Q: What is the target?

A: It is a Knr4/Smi1-like domain-containing protein from an unclassified Methylomonas, possibly just one domain of it. The binder is a 65-residue minibinder. Every structure and binding effect described here is predicted by computation rather than measured.

Q: The target sequence is: MRERAMETEIIESAVPLSESDIERIEERIGIKLPSELKMFLLKSNGGKPKPDTVCFEGEYFDSVAFFYGEEFRSYVSDLILSTENYRDLIPGHYLPFGESLGGNVYCLSLKDEDYGAVYYWDHEMANYDGEPWEENMTKLSNALSEFIDGLHEECA

The starting binder is: MLRVKIKATFGDIEIEKIIEVDEDSKEEIKDVYRDVKMQLYEEALRKGSTIKEIKKNYKVEVKYL

Here is the predicted structure of the unmutated complex.
Amino acid sequence: MRERAMETEIIESAVPLSESDIERIEERIGIKLPSELKMFLLKSNGGKPKPDTVCFEGEYFDSVAFFYGEEFRSYVSDLILSTENYRDLIPGHYLPFGESLGGNVYCLSLKDEDYGAVYYWDHEMANYDGEPWEENMTKLSNALSEFIDGLHEECA
Amino acid sequence: MLRVKIKATFGDIEIEKIIEVDEDSKEEIKDVYRDVKMQLYEEALRKGSTIKEIKKNYKVEVKYL
Repeated sequence: MRERAMETEIIESAVPLSESDIERIEERIGIKLPSELKMFLLKSNGGKPKPDTVCFEGEYFDSVAFFYGEEFRSYVSDLILSTENYRDLIPGHYLPFGESLGGNVYCLSLKDEDYGAVYYWDHEMANYDGEPWEENMTKLSNALSEFIDGLHEECA
Repeated sequence: MLRVKIKATFGDIEIEKIIEVDEDSKEEIKDVYRDVKMQLYEEALRKGSTIKEIKKNYKVEVKYL
């Protein structure tokens, strides 16, 4: 349905993080989490959205396979490890927070001009042979809450 | 019923699952695809590969049997 999305549910979350968990994460990665991401993690530690489809300009764009969290035994879905693993691939003013099924990455902007906006990193267009570039980044929404609330079952 | 094989490969690492699904089982196939890919990434990272190397060279195939 192309209309306003139904309330998005986050399923398969781990135990919600505490304020002290957030502080520990921020210390480890050297970055203050944008407030909406902090609020999200205090309610839902990782997990996957239902519905999960990202529509962009009216058409299917991609899906959200999962959000990162603090899962000590997972290299792929761990927020701290994912931030470290993508340091050479995603420009440093973006903070990864989730992935698509195909291995693309959803990020929050840390830039002054659009702090907290949601961006998409396309892994097939990434610069694997040099410094990360902006050519494979697409801005999807102005805020995390807007992004999550805008998820669909399917695009019209 | 359909039999579907989902296989991820990277270097000498190979993770696969075979499932039996109904005609309308898109979500089950998506879940298994994600799990197989995640297992591949986990093993490759544990063995010392970088995410850059993995993203550049991994493959995932879906085959109906």

What does the site look like?

A: The target offers hydrophobic side chains, including Phe66, Val76, Tyr86, Leu89, Leu101 and Tyr128, among charged ones such as Lys48, Asp52, Asp88, Glu99 and Asp129. The binder's first helix runs past target Leu101, Phe66 and Val76, and its second lies against target Tyr86 and Tyr128. Each trial replaces binder residues in the template, meaning the best design so far.

Q: Briefly, what does Leu45Ile do to binding?

A: It has no predicted effect. Both side chains, on the first helix, rest against target Tyr75, so a similar hydrophobic group fills a similar role. The template stays.

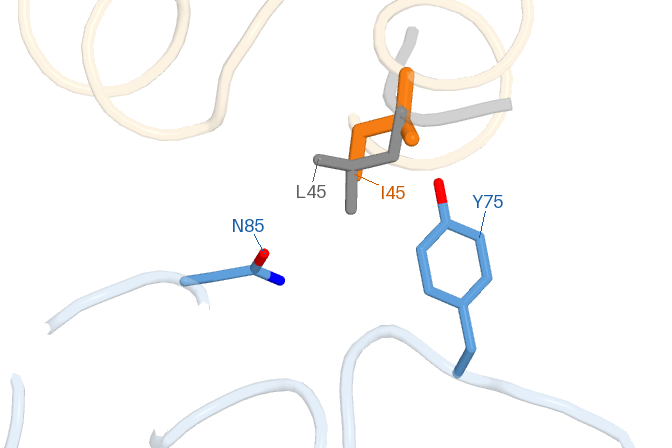
Leu45Ile near target Tyr75 and Asn85, with the old side chain gray, the new one orange and target residues blue. Dashes in these pictures mark polar contacts in a single prediction; the text counts only contacts that most of the models share.

Q: Is Ile51Met worth making?

A: Probably, yes: a large gain in binding is predicted. On the second helix, isoleucine touches target Asn85 and Tyr86. Methionine keeps both and adds Leu89, suggesting that its longer, flexible chain covers more of this patch. Binder Lys55 also gains a salt bridge to target Glu99. This becomes the template.

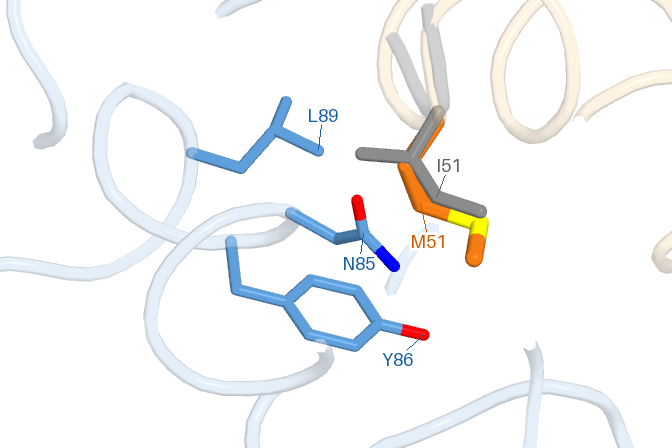
Ile51Met with target Asn85, Tyr86 and Leu89.

Q: Give a verdict on Glu27Leu, Arg34Lys and Met51Leu together: tighter, looser or the same?

A: Much looser, by prediction. In the template, Glu27 sits near the like-charged target Asp52, Arg34 lies against target Ala65 and Phe66, and Met51 reaches target Leu89. The variant cannot be placed reliably on the target, so there are no new contacts to explain the loss. The template stands.

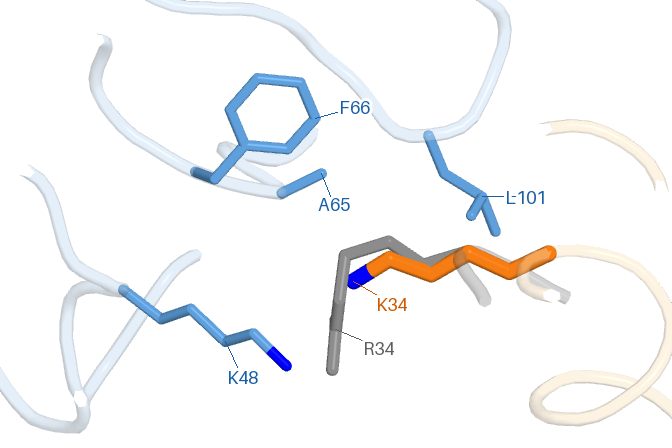
Arg34Lys with target Lys48, Ala65, Phe66 and Leu101.

Q: Is the binder improved by Lys30Leu, Lys37Leu and Tyr41Lys?

A: It appears not; predicted binding worsens. On the first helix, Lys30 pairs with target Asp52, and Lys37 hydrogen-bonds to the backbone of target Ser100 and Leu101. Leucine can do neither, and both positions lose steady contact. Lys41 still touches target Val76 and gains a salt bridge to Glu99, but binder Lys55 loses its own bridge to that residue. The set is dropped.

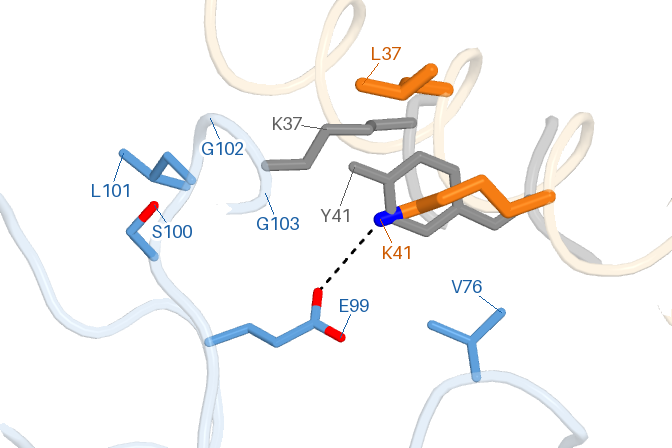
Tyr41Lys and Lys37Leu with target Val76, Glu99 and Leu101.

Q: In brief, how do Lys30Leu, Met38Asn and Lys52Arg affect binding?

A: They are predicted to impair it severely. Leu30 touches target Leu101 but forfeits the Asp52 salt bridge. Asn38, shorter and more polar than methionine, keeps target Val76 and loses Phe66. Arg52 retains the bridge to target Asp88 and adds hydrogen bonds to nearby backbone. The losses plausibly outweigh those additions, though no replacement is isolated. None is kept.

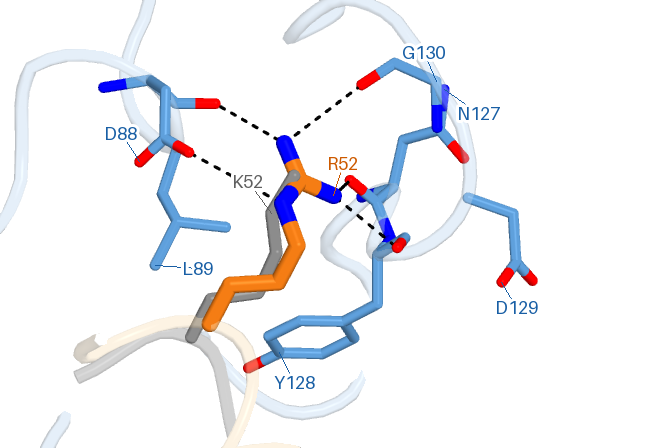
Lys52Arg with target Asp88, Leu89, Asn127, Tyr128 and Gly130.

Q: Thinking about Lys37Tyr, is it worth it?

A: Probably, yes; binding is predicted to rise. The lysine's hydrogen bonds to the backbone of target Ser100 and Leu101 give way to a ring that fits against target Phe66, Glu99 and Gly103 and hydrogen-bonds to Glu99. Tyrosine seems to suit this mixed surface by offering both a broad face and a polar tip. The template now includes Tyr37.

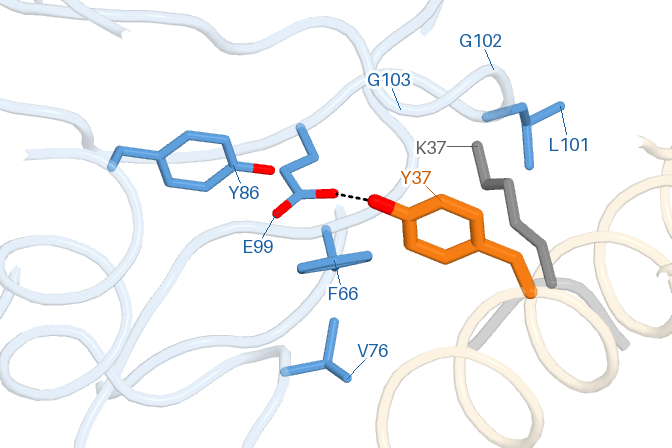
Lys37Tyr with target Phe66, Glu99, Leu101 and Gly103.

Q: Tighter, looser or the same with Glu27His, Leu45Ser and Met51Ile?

A: The prediction is far looser. His27 removes the like-charge pairing with target Asp52 but finds no stable partner. Ser45 touches target Tyr75, where leucine only grazes Val76 and Asn85. Ile51 gives up target Leu89, reversing the earlier gain, which makes it a likely contributor. The template is unchanged.

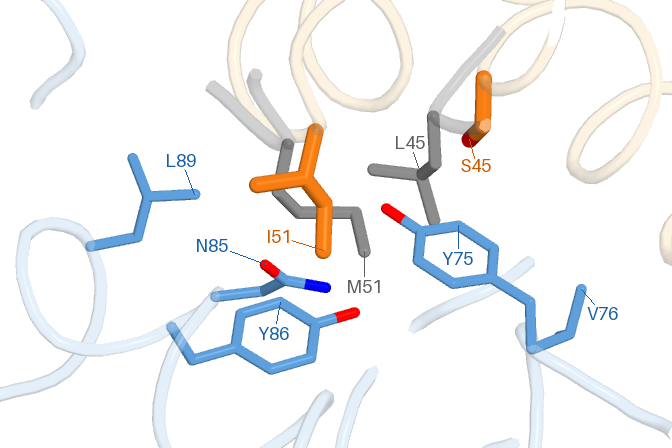
Met51Ile and Leu45Ser with target Tyr75, Asn85, Tyr86 and Leu89.

Q: Does Tyr33His improve the binder?

A: It appears not; predicted binding is about the same. Either ring, projecting from the first helix, lies against target Leu101, so the smaller one seems sufficient. The template keeps tyrosine.

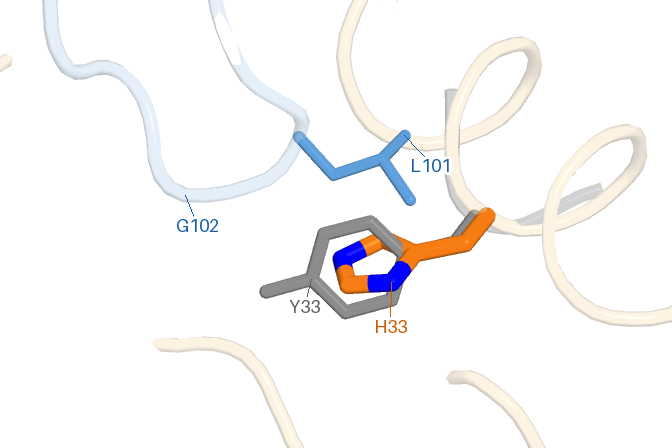
Tyr33His with target Leu101 and Gly102.

Q: Briefly, Lys52His and binding?

A: It impairs predicted binding. Histidine still touches target Leu89 and Tyr128 and adds a hydrogen bond to the latter's backbone, but the salt bridge to target Asp88 disappears. A shorter, mostly uncharged side chain is probably a poor partner for that acid. Lys52 stays.

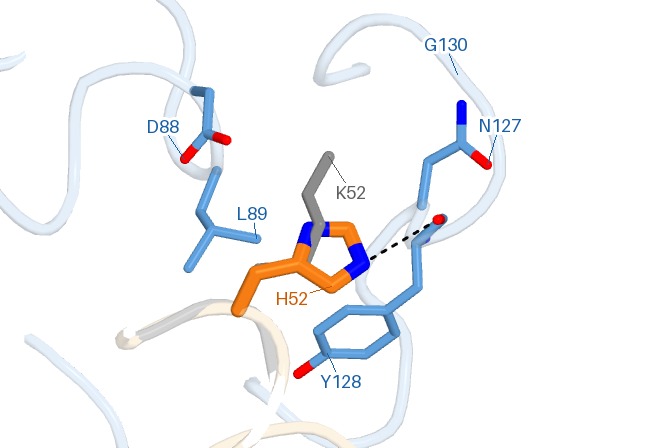
Lys52His with target Asp88, Leu89 and Tyr128.

Q: Are Glu27Asp, Glu42Arg and Lys56Asp worth making?

A: Probably not; binding is predicted to fall steeply. None of the new residues holds a steady contact. Position 42 loses its hydrogen bond to target Ser74 and its contact with Val76. Position 56 loses target Tyr128 and the salt bridge to Asp129, an acid that would tend to repel aspartate. Either charge reversal could be costly, and the set is discarded.

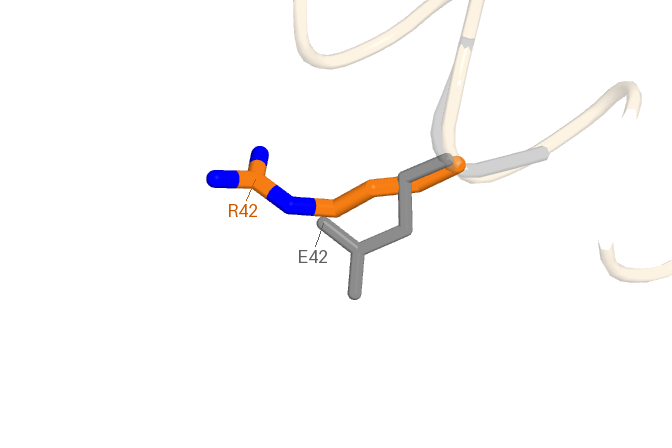
Glu42Arg, with the old binder laid onto the new pose and no target residue close enough to draw.

Q: What is the verdict on Arg34Lys, Glu42Trp and Lys56Arg?

A: Much looser binding is expected. Lys34 keeps target Phe66 and gains a salt bridge to Glu12, but loses arginine's packing against target Lys48, Ala65 and Leu101. Trp42 trades target Ser74 and Val76 for Tyr75. Arg56 preserves the lysine's contacts, so suspicion falls on the other two. The template stands.

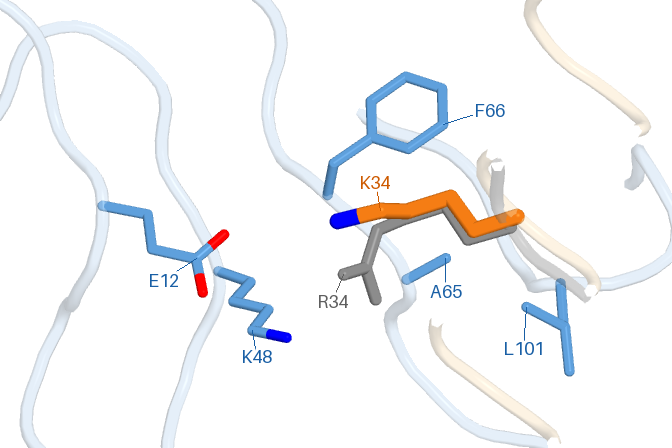
Arg34Lys with target Glu12, Lys48, Ala65, Phe66 and Leu101.

Q: Is the binder improved by Leu45Val?

A: It appears not; predicted binding worsens sharply. Valine touches target Tyr75, whereas leucine only brushes Val76 and Asn85, and binder Glu42 loses its packing against target Ser74. These small shifts do not explain so large a drop. Valine favors helices less than leucine, but that is only a possible cause. Leu45 stays.

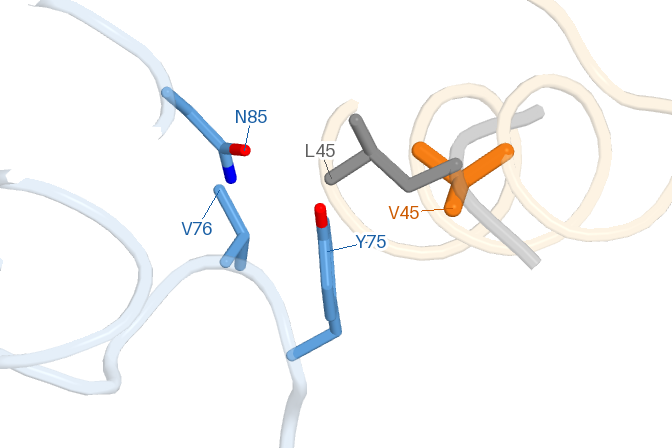
Leu45Val with target Tyr75, Val76 and Asn85.

Q: In short, what does Glu27Asp do alone?

A: It has no predicted effect. The shorter acid no longer sits close to target Asp52, but gains no contact either. This suggests that the like-charge pairing costs little, and that the loss with Glu27Asp, Glu42Arg and Lys56Asp comes from the charge reversals. The template keeps Glu27.

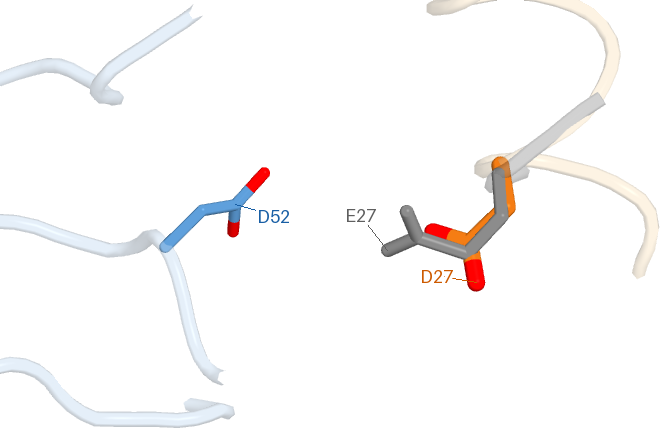
Glu27Asp with target Asp52.

Q: Would Glu42Phe be worth it?

A: Probably not; a fall in binding is predicted. Like tryptophan, phenylalanine settles against target Tyr75, giving up the Val76 contact and the hydrogen bond to Ser74. The ring apparently does not repay what glutamate provides in this template, so it is left out.

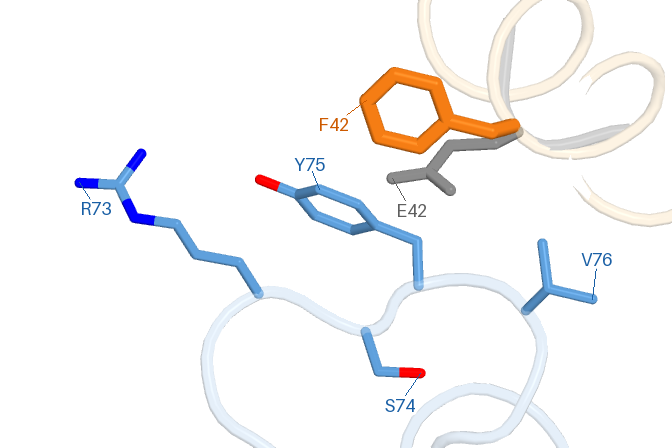
Glu42Phe with target Arg73, Ser74, Tyr75 and Val76.

Q: Give a verdict on Arg34Gln, Leu45Tyr and Lys52Arg.

A: Looser, according to the prediction. Gln34 keeps target Ala65 and Leu101 but loses Lys48 and Phe66, and binder Tyr37 also leaves that phenylalanine. Tyr45 meets target Tyr75, while Arg52 keeps the Asp88 bridge and adds backbone hydrogen bonds. Uncovering target Phe66 may matter, though the replacements cannot be separated. The template is retained.

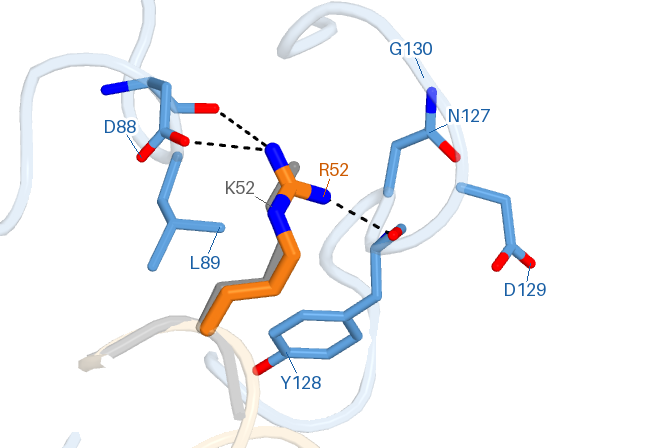
Lys52Arg with target Asp88, Leu89 and Tyr128.

Q: Do Lys30Gln, Tyr37His and Lys52Met improve the binder?

A: It appears not; predicted binding is far weaker. Gln30 and Met52 keep their hydrophobic neighbors but, being uncharged, lose the salt bridges to target Asp52 and Asp88. His37 merely skims target Leu101, abandoning tyrosine's contacts with Phe66, Glu99 and Gly103. All three losses could contribute, and nothing is carried forward.

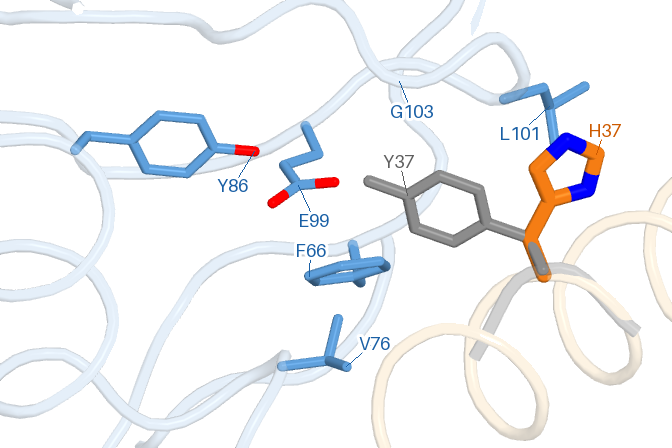
Tyr37His with target Phe66, Glu99, Leu101 and Gly103.

Q: Briefly, what do Tyr33His, Tyr41Leu and Tyr58Phe do to binding?

A: They are predicted to improve it. His33 stays against target Leu101 and now hydrogen-bonds to its backbone. Leu41 sits firmly on target Val76, which tyrosine hardly reaches. Phe58, in a binder loop, meets target His123, where tyrosine has no steady contact. Binder Lys55 also regains target Glu99, though binder Glu42 loses target Ser74. Tyr33His alone is neutral, so the gain may need the others or the combination. All three enter the template.

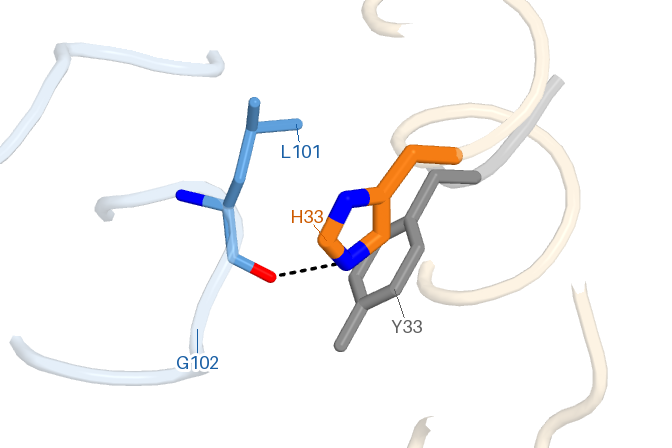
Tyr33His with target Leu101 and Gly102.

Q: Are Met38Leu, Leu41Tyr and Leu45Asn worth making?

A: Not for binding; no change is expected. Leu38 covers target Phe66 and Val76 as methionine does. Tyr41 keeps target Val76 and adds a backbone hydrogen bond to Tyr75, which Asn45 contacts more firmly than leucine. Binder Arg34 and Tyr37 each lose a packing partner, so gains and losses may cancel. The template stays.

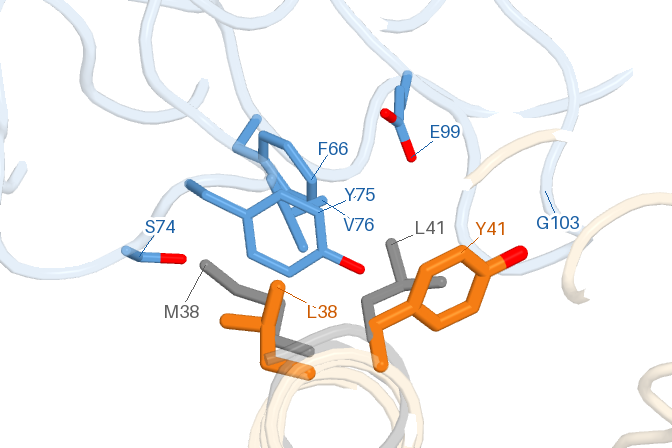
Met38Leu and Leu41Tyr with target Phe66, Tyr75 and Val76.

Q: Tighter, looser or the same with Met51Leu?

A: Looser is the prediction. Leucine, like isoleucine, touches target Asn85 and Tyr86 but misses Leu89. Both branched residues are hydrophobic, so methionine's advantage probably lies in its reach. Met51 stays.

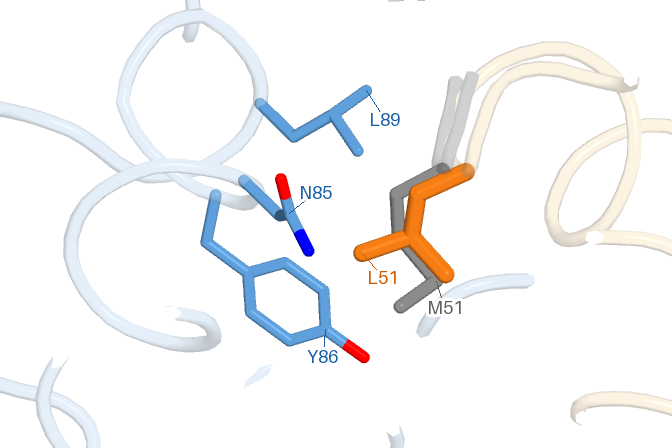
Met51Leu with target Asn85, Tyr86 and Leu89.

Q: Which design is best overall?

A: The one carrying Tyr33His, Lys37Tyr, Tyr41Leu, Ile51Met and Tyr58Phe. It is predicted to bind far better than the starting design, with a confidently modelled interface.

Its sequence is: MLRVKIKATFGDIEIEKIIEVDEDSKEEIKDVHRDVYMQLLEEALRKGSTMKEIKKNFKVEVKYL

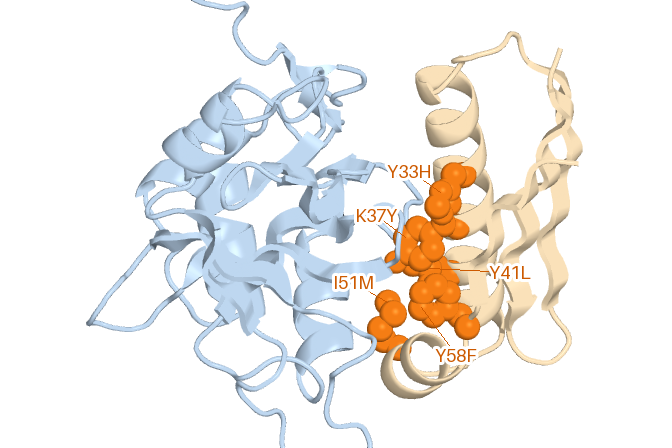
The whole final complex, with the target pale blue, the binder pale orange and side chains that differ from the start as orange spheres.

Q: What does this target want from a binder?

A: Most clearly, the predictions favor a long, flexible methionine at binder position 51 to reach target Leu89, and tyrosine at 37 to cover target Phe66 and hydrogen-bond to Glu99. They also favor a positive charge at 52, opposite target Asp88.

With less direct support, they favor Lys30 and Lys56 facing target Asp52 and Asp129, Arg34 across target Ala65 and Leu101, and a hydrophobic residue at 38 over target Phe66 and Val76. His33, Leu41 and Phe58 help as a group. Binder Lys55, never replaced, makes extensive contacts, including target Tyr86, Glu99 and Trp121.

The predictions argue against branched residues at 51, valine at 45, bulky rings at 42, and removing the positive charges that face the target's acids. Simply adding a contact with target Tyr75 brings no predicted gain in any variant tried.